Q: What is the target, and where does the binder sit?

A: It is the fructose-specific IIA component of an Alkalibacterium phosphotransferase system, or possibly one domain of it. The site is largely helical, bordered by loops and strands. The structures and outcomes here all come from computation, and no affinity is measured.

Q: The target sequence is: MNESADGGVDYYIDPSKTFQSGKKTEIFKEILDDVKSHSAFDFEREEVLQEIKKREALSTTGFGNGFAIPHGKSSQIHTPIVVLMKTDQKLEWEALDGQPVSIIFLLIVPKEKGEAIHLKLLSRLSYHLMDKKIQEAFKNAETKEDCEALLNQLLV

The starting design, a 66-residue minibinder, is: NSNSSSSEEIKMLIKFLKGILKEYAEDIEKLLEEGNYDEAEELIDALIEVVEEFIQRIKELMEEEN

Here is the predicted structure of the unmutated complex.
């Protein structure tokens, strides 16, 4: 309830997620439903899903080496949420290098206020995730705590 | 030596830039239509900074030959 009062970034991390569907749209639904079921985050699932789909139509978010950074906007939140899902599955994502995705950073950001701040957040995360050393660190991280430490190194 | 890494990273950087330019131009237009000029200016300035940072990285990768 009182985790991030001002200007912070909230995390939701599942280092060993198992998805029931292999279809990207259903994977987004599973992620959003999972987050809402296990947290107090207050976003409208359908609004965020539609915003993610609008962004996916502009360009693929599967940037390569097993990584994707989908993002959507919510009018219901005031603090960005970084959702990190790692899976042993190989998910179809139409990634730039033709490889499947197994590590997903889904960003849910405030739609109308703080847009400059969330653009900077998205850019900082994306910029670093294109570095192979950072990619390997996330691939090797096995616990929620390891993943959180890496996110803090990049974002705090 | 893996020599394909720089070209792949450049493609990822360019794809990211194209995506944020398309999305945030629409957001800027919406803010202006709503009269939110201060926030629109903040977003414009942030977008310029991000584009400059990514372009600088692309230039660095272009100079690196493996």
């Amino acid at each position: 309830m009182n985790e991030s009062a001002d200007g912070g970034v909230d995390y939701y991390i599942d280092p060993s997620k198992t998805f029931q569907s292999g279809k990207k749209t259903e994977i987004f639904k599973e992620i959003l439903d999972d987050v809402k079921s296990h947290s107090a985050f207050d976003f409208e699932r359908e609004e965020v899903l539609q915003e993610i789909k609008k962004r996916e139509a502009l360009s693929t978010t599967g940037f390569g080496n097993g990584f994707a950074i989908p993002h959507g906007k919510s009018s219901q939140i005031h603090t960005p949420i970084v959702v990190l899902m790692k899976t042993d599955q190989k998910l179809e994502w139409e990634a730039l290098d033709g490889q499947p995705v197994s590590i997903i950073f889904l960003l849910i950001v405030p739609k109308e206020k703080g847009e400059a701040i969330h653009l900077k957040l998205l850019s900082r995360l994306s910029y670093h995730l294109m570095d192979k050393k950072i990619q390997e660190a996330f691939k090797n991280a096995e616990t929620k705590e390891d993943c959180e430490a890496l996110l803090n190194q990049l974002l705090v | 030596n893996s020599n394909s890494s720089s070209s792949e990273e450049i493609k990822m950087l360019i794809k990211f830039l194209k995506g944020i330019l398309k999305e945030y131009a629409e957001d800027i237009e919406k803010l202006l239509e709503e009269g939110n000029y201060d926030e629109a200016e903040e977003l414009i300035d942030a977008l310029i900074e991000v584009v400059e940072e990514f372009i600088q990285r692309i230039k660095e990768l272009m100079e690196e030959e493996n």

How do they meet?

A: The binder's first helix lies across target F63, L96 and M130 and pairs charges with target R55 and K73. Its second runs along target A116, L119, S123 and Y127. Each mutant is compared with the template, the best design so far, initially this one.

Q: What happens to affinity when G19I is introduced into the binder?

A: Predicted affinity falls. Glycine in the first helix only grazes target R55, L58 and S59. Isoleucine reaches target L96, but binder K22 leaves target L58 and binder D27 loses its salt bridge to target K73. In these surroundings, the added bulk may shift the helix.

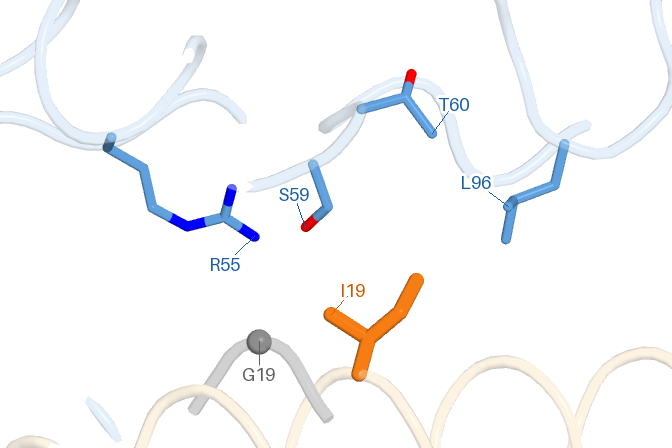
G19I near target R55, S59, T60 and L96, with the old side chain gray, the new one orange and target residues blue. In every panel, a dashed line is a polar contact in that particular model; the discussion ignores those that don't recur across predictions.

Q: Does binding get worse or better with F16L and R57I?

A: Far worse, the prediction says. In the first helix, F16 spans target L122, S123, S126 and M130, whereas leucine meets only target F63. In the second, isoleucine keeps arginine's contact with target Y127 but cannot hydrogen-bond through its side chain. Either substitution could be responsible.

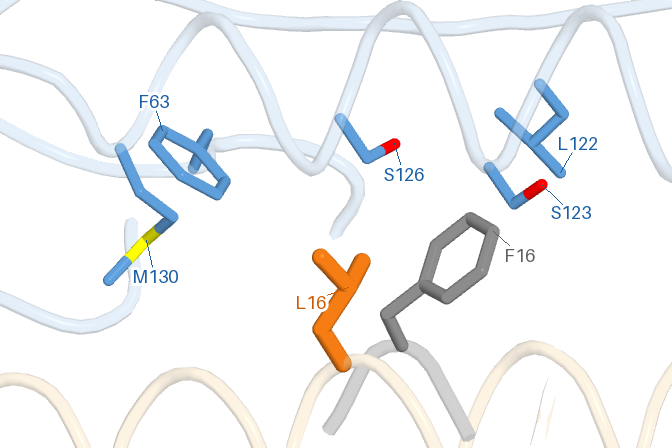
F16L with target F63, L122, S123, S126 and M130.

Q: Would E9K with E39D hurt how this binder sticks?

A: Yes, it's predicted to hurt badly. E9 in the first helix rests against target M130, and E39 in the second skims target K113. The mutant cannot be placed reliably, so there are no new contacts to interpret. The charge reversal is a suspect, but it isn't tested alone.

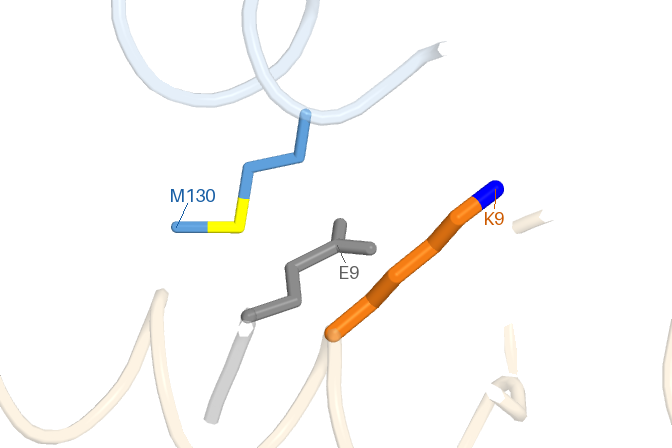
E9K beside target M130.

Q: What does S5E do to affinity?

A: Computed affinity drops. Near the start of the first helix, serine hardly reaches target K132, and glutamate forms a salt bridge with it. However, binder E49 loses its bridge to target K120. An exposed charge pair may be worth too little to offset a disturbance elsewhere.

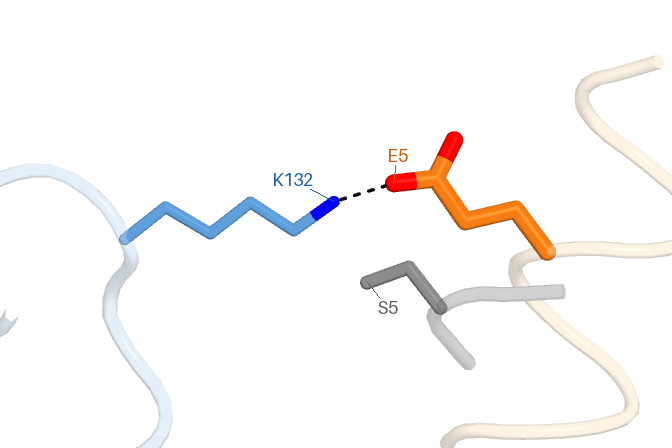
S5E beside target K132.

Q: Is binding better or worse with E8Q and E9A?

A: Worse, most likely. Glutamine removes a like-charge pairing with target D97, which sounds useful, but alanine gives up most of E9's contact with target M130. Binder F16 gains target F63 and I69, while binder E53 leaves target Y127. The lost packing may outweigh the relief from repulsion.

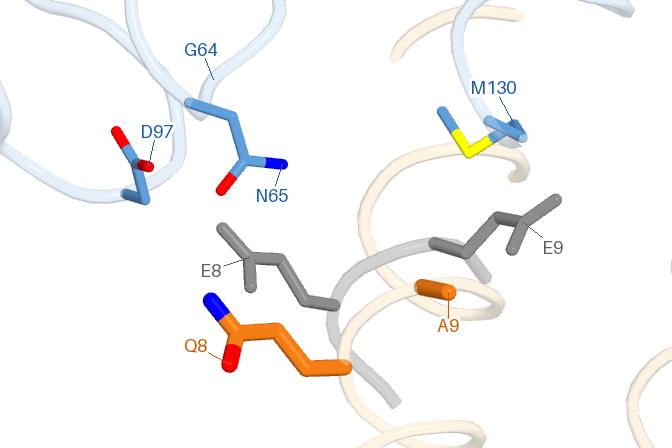
E8Q and E9A near target G64, N65, D97 and M130.

Q: Would E53K with R57K hurt binding?

A: Yes, it's expected to. Both second-helix residues lie against target Y127. K53 stays there, but K57 moves to target M130. Binder E9 gains a salt bridge to target K132 as binder E49 loses its own to target K120. Lysines may cover the tyrosine ring less well than the original pair.

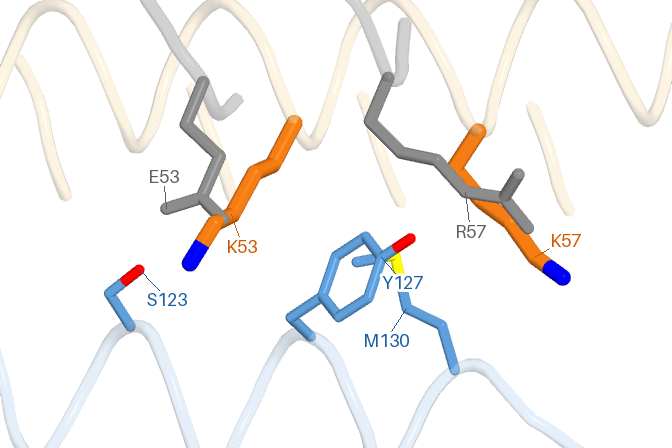
E53K and R57K with target S123, Y127 and M130.

Q: How does affinity respond to A46V and E53T?

A: It declines in the model. In the second helix, A46 sits against target A116 and K120, and the larger valine meets L119 and K120 instead. Threonine keeps position 53 on target Y127. Binder Y24 gains a hydrogen bond to target L119's backbone, but binder E49's salt bridge goes. Both new residues branch close to the backbone, which helices tend to disfavor.

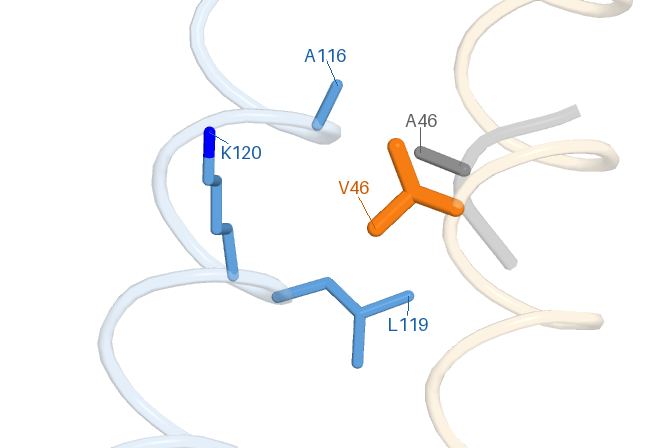
A46V with target A116, L119 and K120.

Q: Does binding get worse or better with F16V and Y24A?

A: Better, most likely, and this mutant becomes the template. Valine touches target F63 and M130, giving up phenylalanine's reach to L122, S123 and S126. Alanine drops Y24's contact with target L119. Meanwhile, binder I20 meets target S123, and binder K22 and E26 engage target L58, K22 through a backbone hydrogen bond. Removing two large rings may let the first helix settle more closely, though neither substitution can be credited separately.

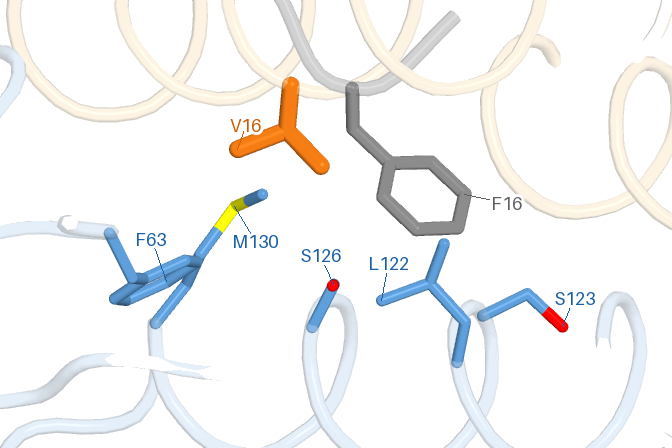
F16V with target F63, L122, S123, S126 and M130.

Q: Would V16M with E23F hurt that template?

A: Yes, the predicted loss is large. Methionine keeps target F63 and M130 and adds S126. In the same helix, E23 forms a salt bridge with target R55 and hydrogen bonds with target H71 and H118. Phenylalanine replaces these with packing against R55, H118, L119 and L122. Renewed crowding, lost polar bonds or both could explain it.

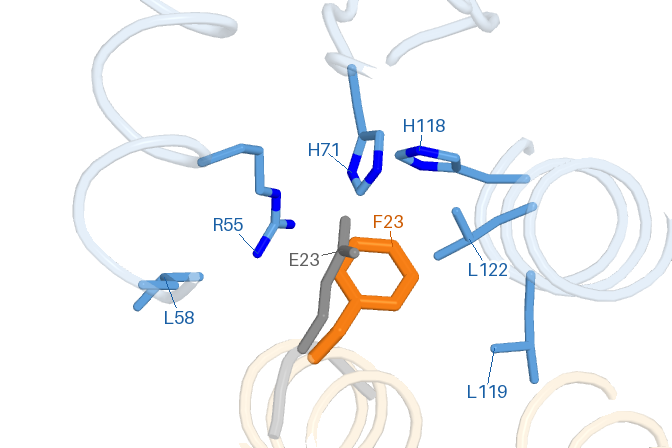
E23F with target R55, L58, H71, H118, L119 and L122.

Q: What happens to affinity with E53D?

A: Modelled affinity falls. Both residues touch target Y127, so the contacts don't explain it. Aspartate keeps the charge but is one carbon shorter and less suited to a helix, and either difference might matter.

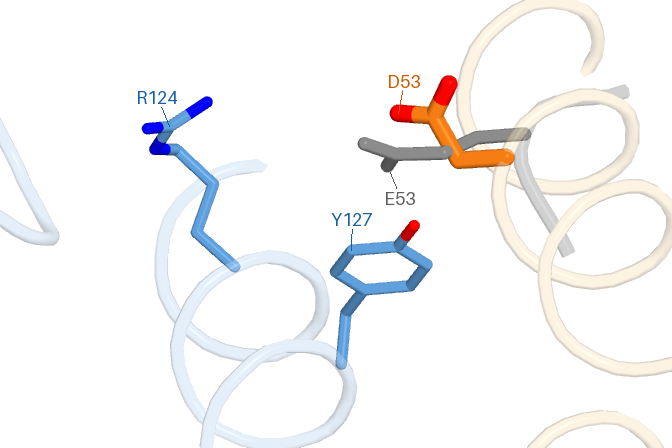
E53D near target R124 and Y127.

Q: Is binding worse or better with E42Q and L47F?

A: Worse, by the prediction. Both lie in the second helix. Glutamine loosens E42's contact with target A116, while phenylalanine meets target L119 just as leucine does. The larger ring gains no new partner and may fit less comfortably.

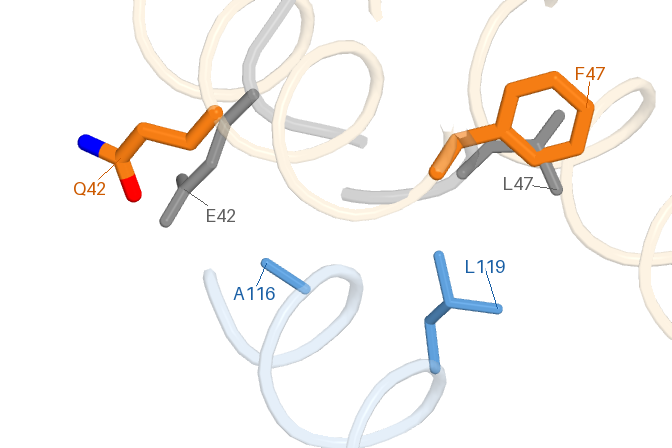
L47F and E42Q with target A116 and L119.

Q: Would S2E hurt binding?

A: No, likely no real effect, and the template stays. At this tip of the first helix, neither serine nor glutamate holds a lasting contact with the target.

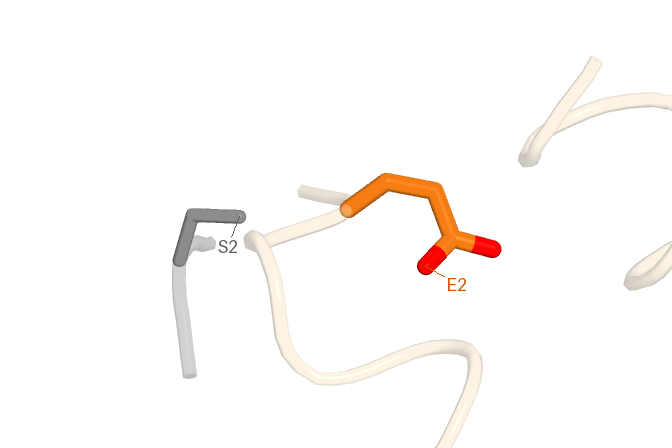
S2E, with the old binder laid onto the new pose and no target residue near enough to draw.

Q: What does E23L do to affinity?

A: Predicted affinity holds steady, so E23 stays. Leucine touches only target H118, losing the bonds to R55 and the histidines. Binder K22 and E26 also leave target L58, and binder D27 loses target K73. Yet binder I20 and A24 gain target L119, so nonpolar packing may compensate.

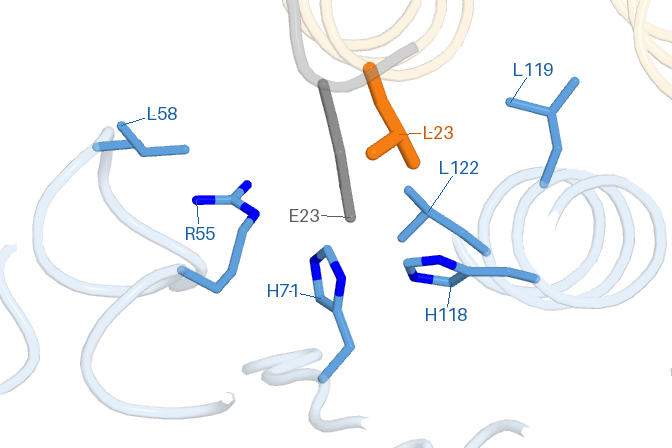
E23L with target R55, L58, H71, H118, L119 and L122.

Q: Does binding get better or worse with V50N and F54L?

A: Much worse, most likely. V50 in the second helix covers target L119 and S123, but asparagine keeps only S123. Leucine still meets target Y127, without an aromatic ring to offer it. Binder K15 regains target L96, but both substitutions plausibly thin the hydrophobic center of the interface.

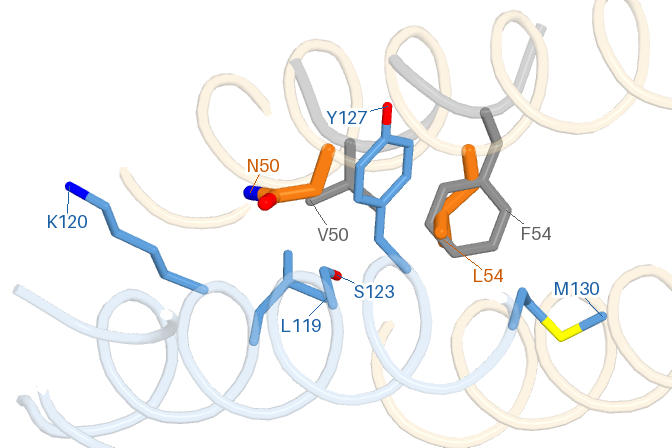
V50N and F54L with target L119, K120, S123, Y127 and M130.

Q: Would E23M hurt binding?

A: No, little change is expected, and the template is kept. Methionine exchanges glutamate's polar bonds for contact with target H118, L119 and L122. As with leucine, this suggests that the position, between polar and hydrophobic patches, accepts either chemistry.

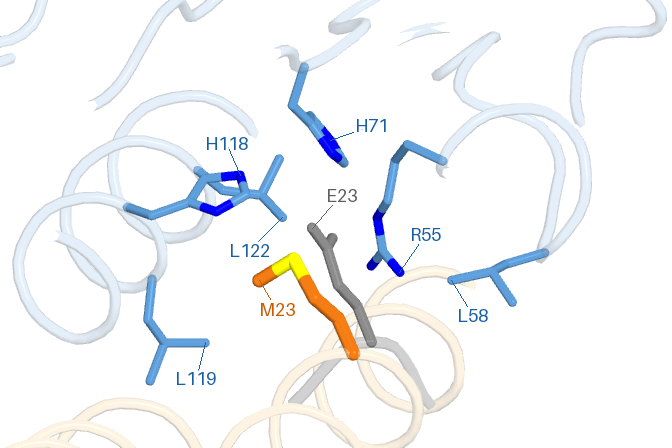
E23M with target R55, L58, H71, H118, L119 and L122.

Q: What happens to affinity when M12L is introduced?

A: Computed affinity rises, and L12 joins the template. Methionine in the first helix touches just target L96 at this stage, while leucine spans L96 and M130. Binder K15 also settles against target L96 and hydrogen-bonds to its backbone. The compact, less flexible leucine seems to fit this hydrophobic patch more snugly.

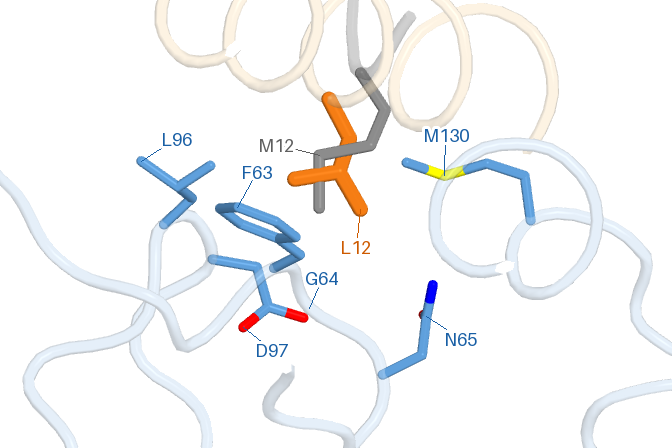
M12L with target F63, G64, N65, L96, D97 and M130.

Q: Is binding worse or better with E23Q and L47F?

A: Worse, most likely. Glutamine reduces the salt bridge with target R55 to a hydrogen bond and touches target H71 and H118 without bonding to them. F47 still meets target L119, but binder V16, K22 and E39 lose target M130, L58 and K113 respectively. Since other uncharged residues are tolerated at 23, suspicion falls partly on L47F, though it is never tested alone.

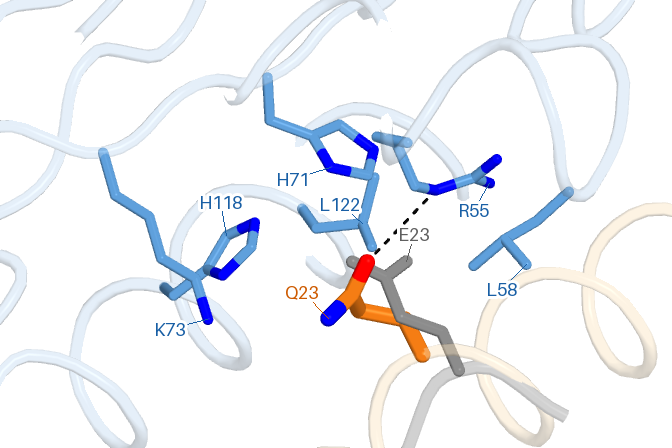
E23Q with target R55, L58, H71, K73, H118 and L122.

Q: Would E39D by itself hurt binding?

A: No, probably no real effect, so E39 stays. Aspartate turns a simple contact with target K113 into a salt bridge, perhaps too exposed to add much. This points toward E9K in the earlier pairing, although the template differs.

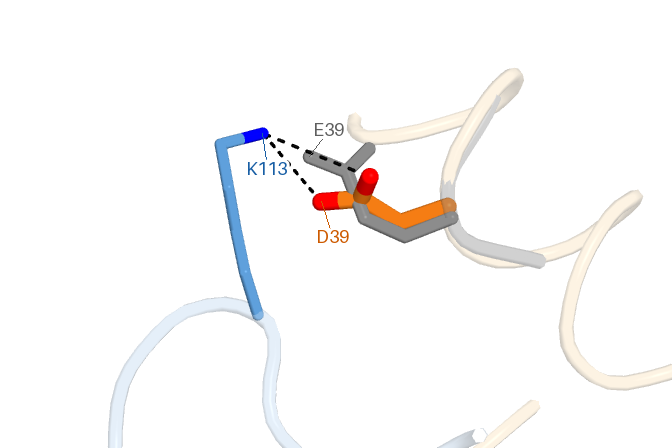
E39D beside target K113.

Q: What happens to affinity with G19I and F54W?

A: Predicted affinity rises, and both enter the template. G19 has no lasting contact here, whereas isoleucine meets target F63 and L96. Tryptophan keeps target Y127 and extends to S126. Binder L12 gains target F63, though binder K15 loses its backbone hydrogen bond and K22 leaves target L58. G19I alone is unfavorable in the starting design, so either the remodelled first helix now accommodates it or tryptophan outweighs its cost.

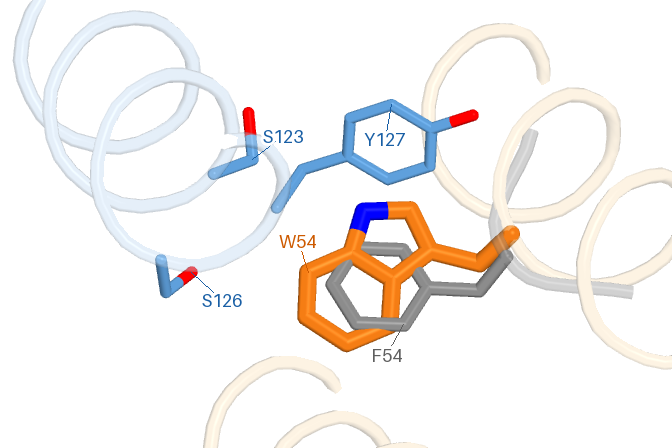
F54W with target S123, S126 and Y127.

Q: Which design is best overall?

A: The one carrying M12L, F16V, G19I, Y24A and F54W. It is predicted to bind far better than the start, with a confidently modelled interface.

Its sequence is: NSNSSSSEEIKLLIKVLKIILKEAAEDIEKLLEEGNYDEAEELIDALIEVVEEWIQRIKELMEEEN

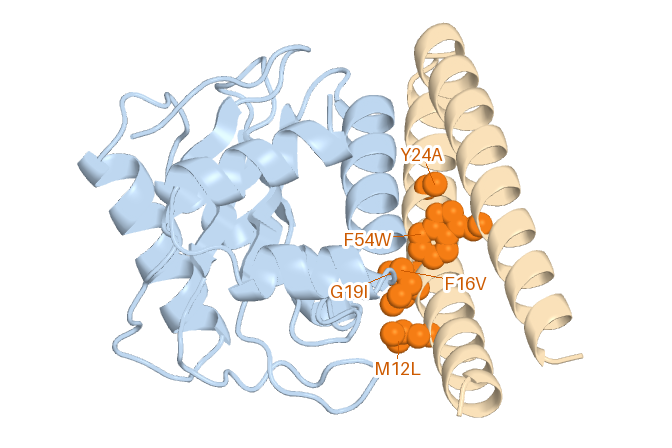
The final complex, with the target pale blue, the binder pale orange and side chains that differ from the start as orange spheres.

Q: What does this target want from a binder?

A: The predictions favor hydrophobic coverage from both helices. On the first, aliphatic L12, V16 and I19 share the target patch of F63, L96 and M130, with L13 also on M130 and I20 against target L122 and S123. Small residues at 16 and 24 are favored as a pair.

On the second, they favor keeping L43, L47 and V50 over target L119, and an aromatic at 54 against target Y127, flanked by long E53 and R57 side chains. Binder E23, D27 and E39 pair with target R55, K73 and K113, although leucine or methionine serves about as well at 23, and added peripheral salt bridges bring no predicted gain.

The clearest substitution to avoid is shortening E53 to aspartate. With less certainty, because they come in pairs, the predictions also discourage replacing E9 or R57, restoring bulk at 16, putting phenylalanine at 23 or 47, and making 50 polar while removing the ring at 54.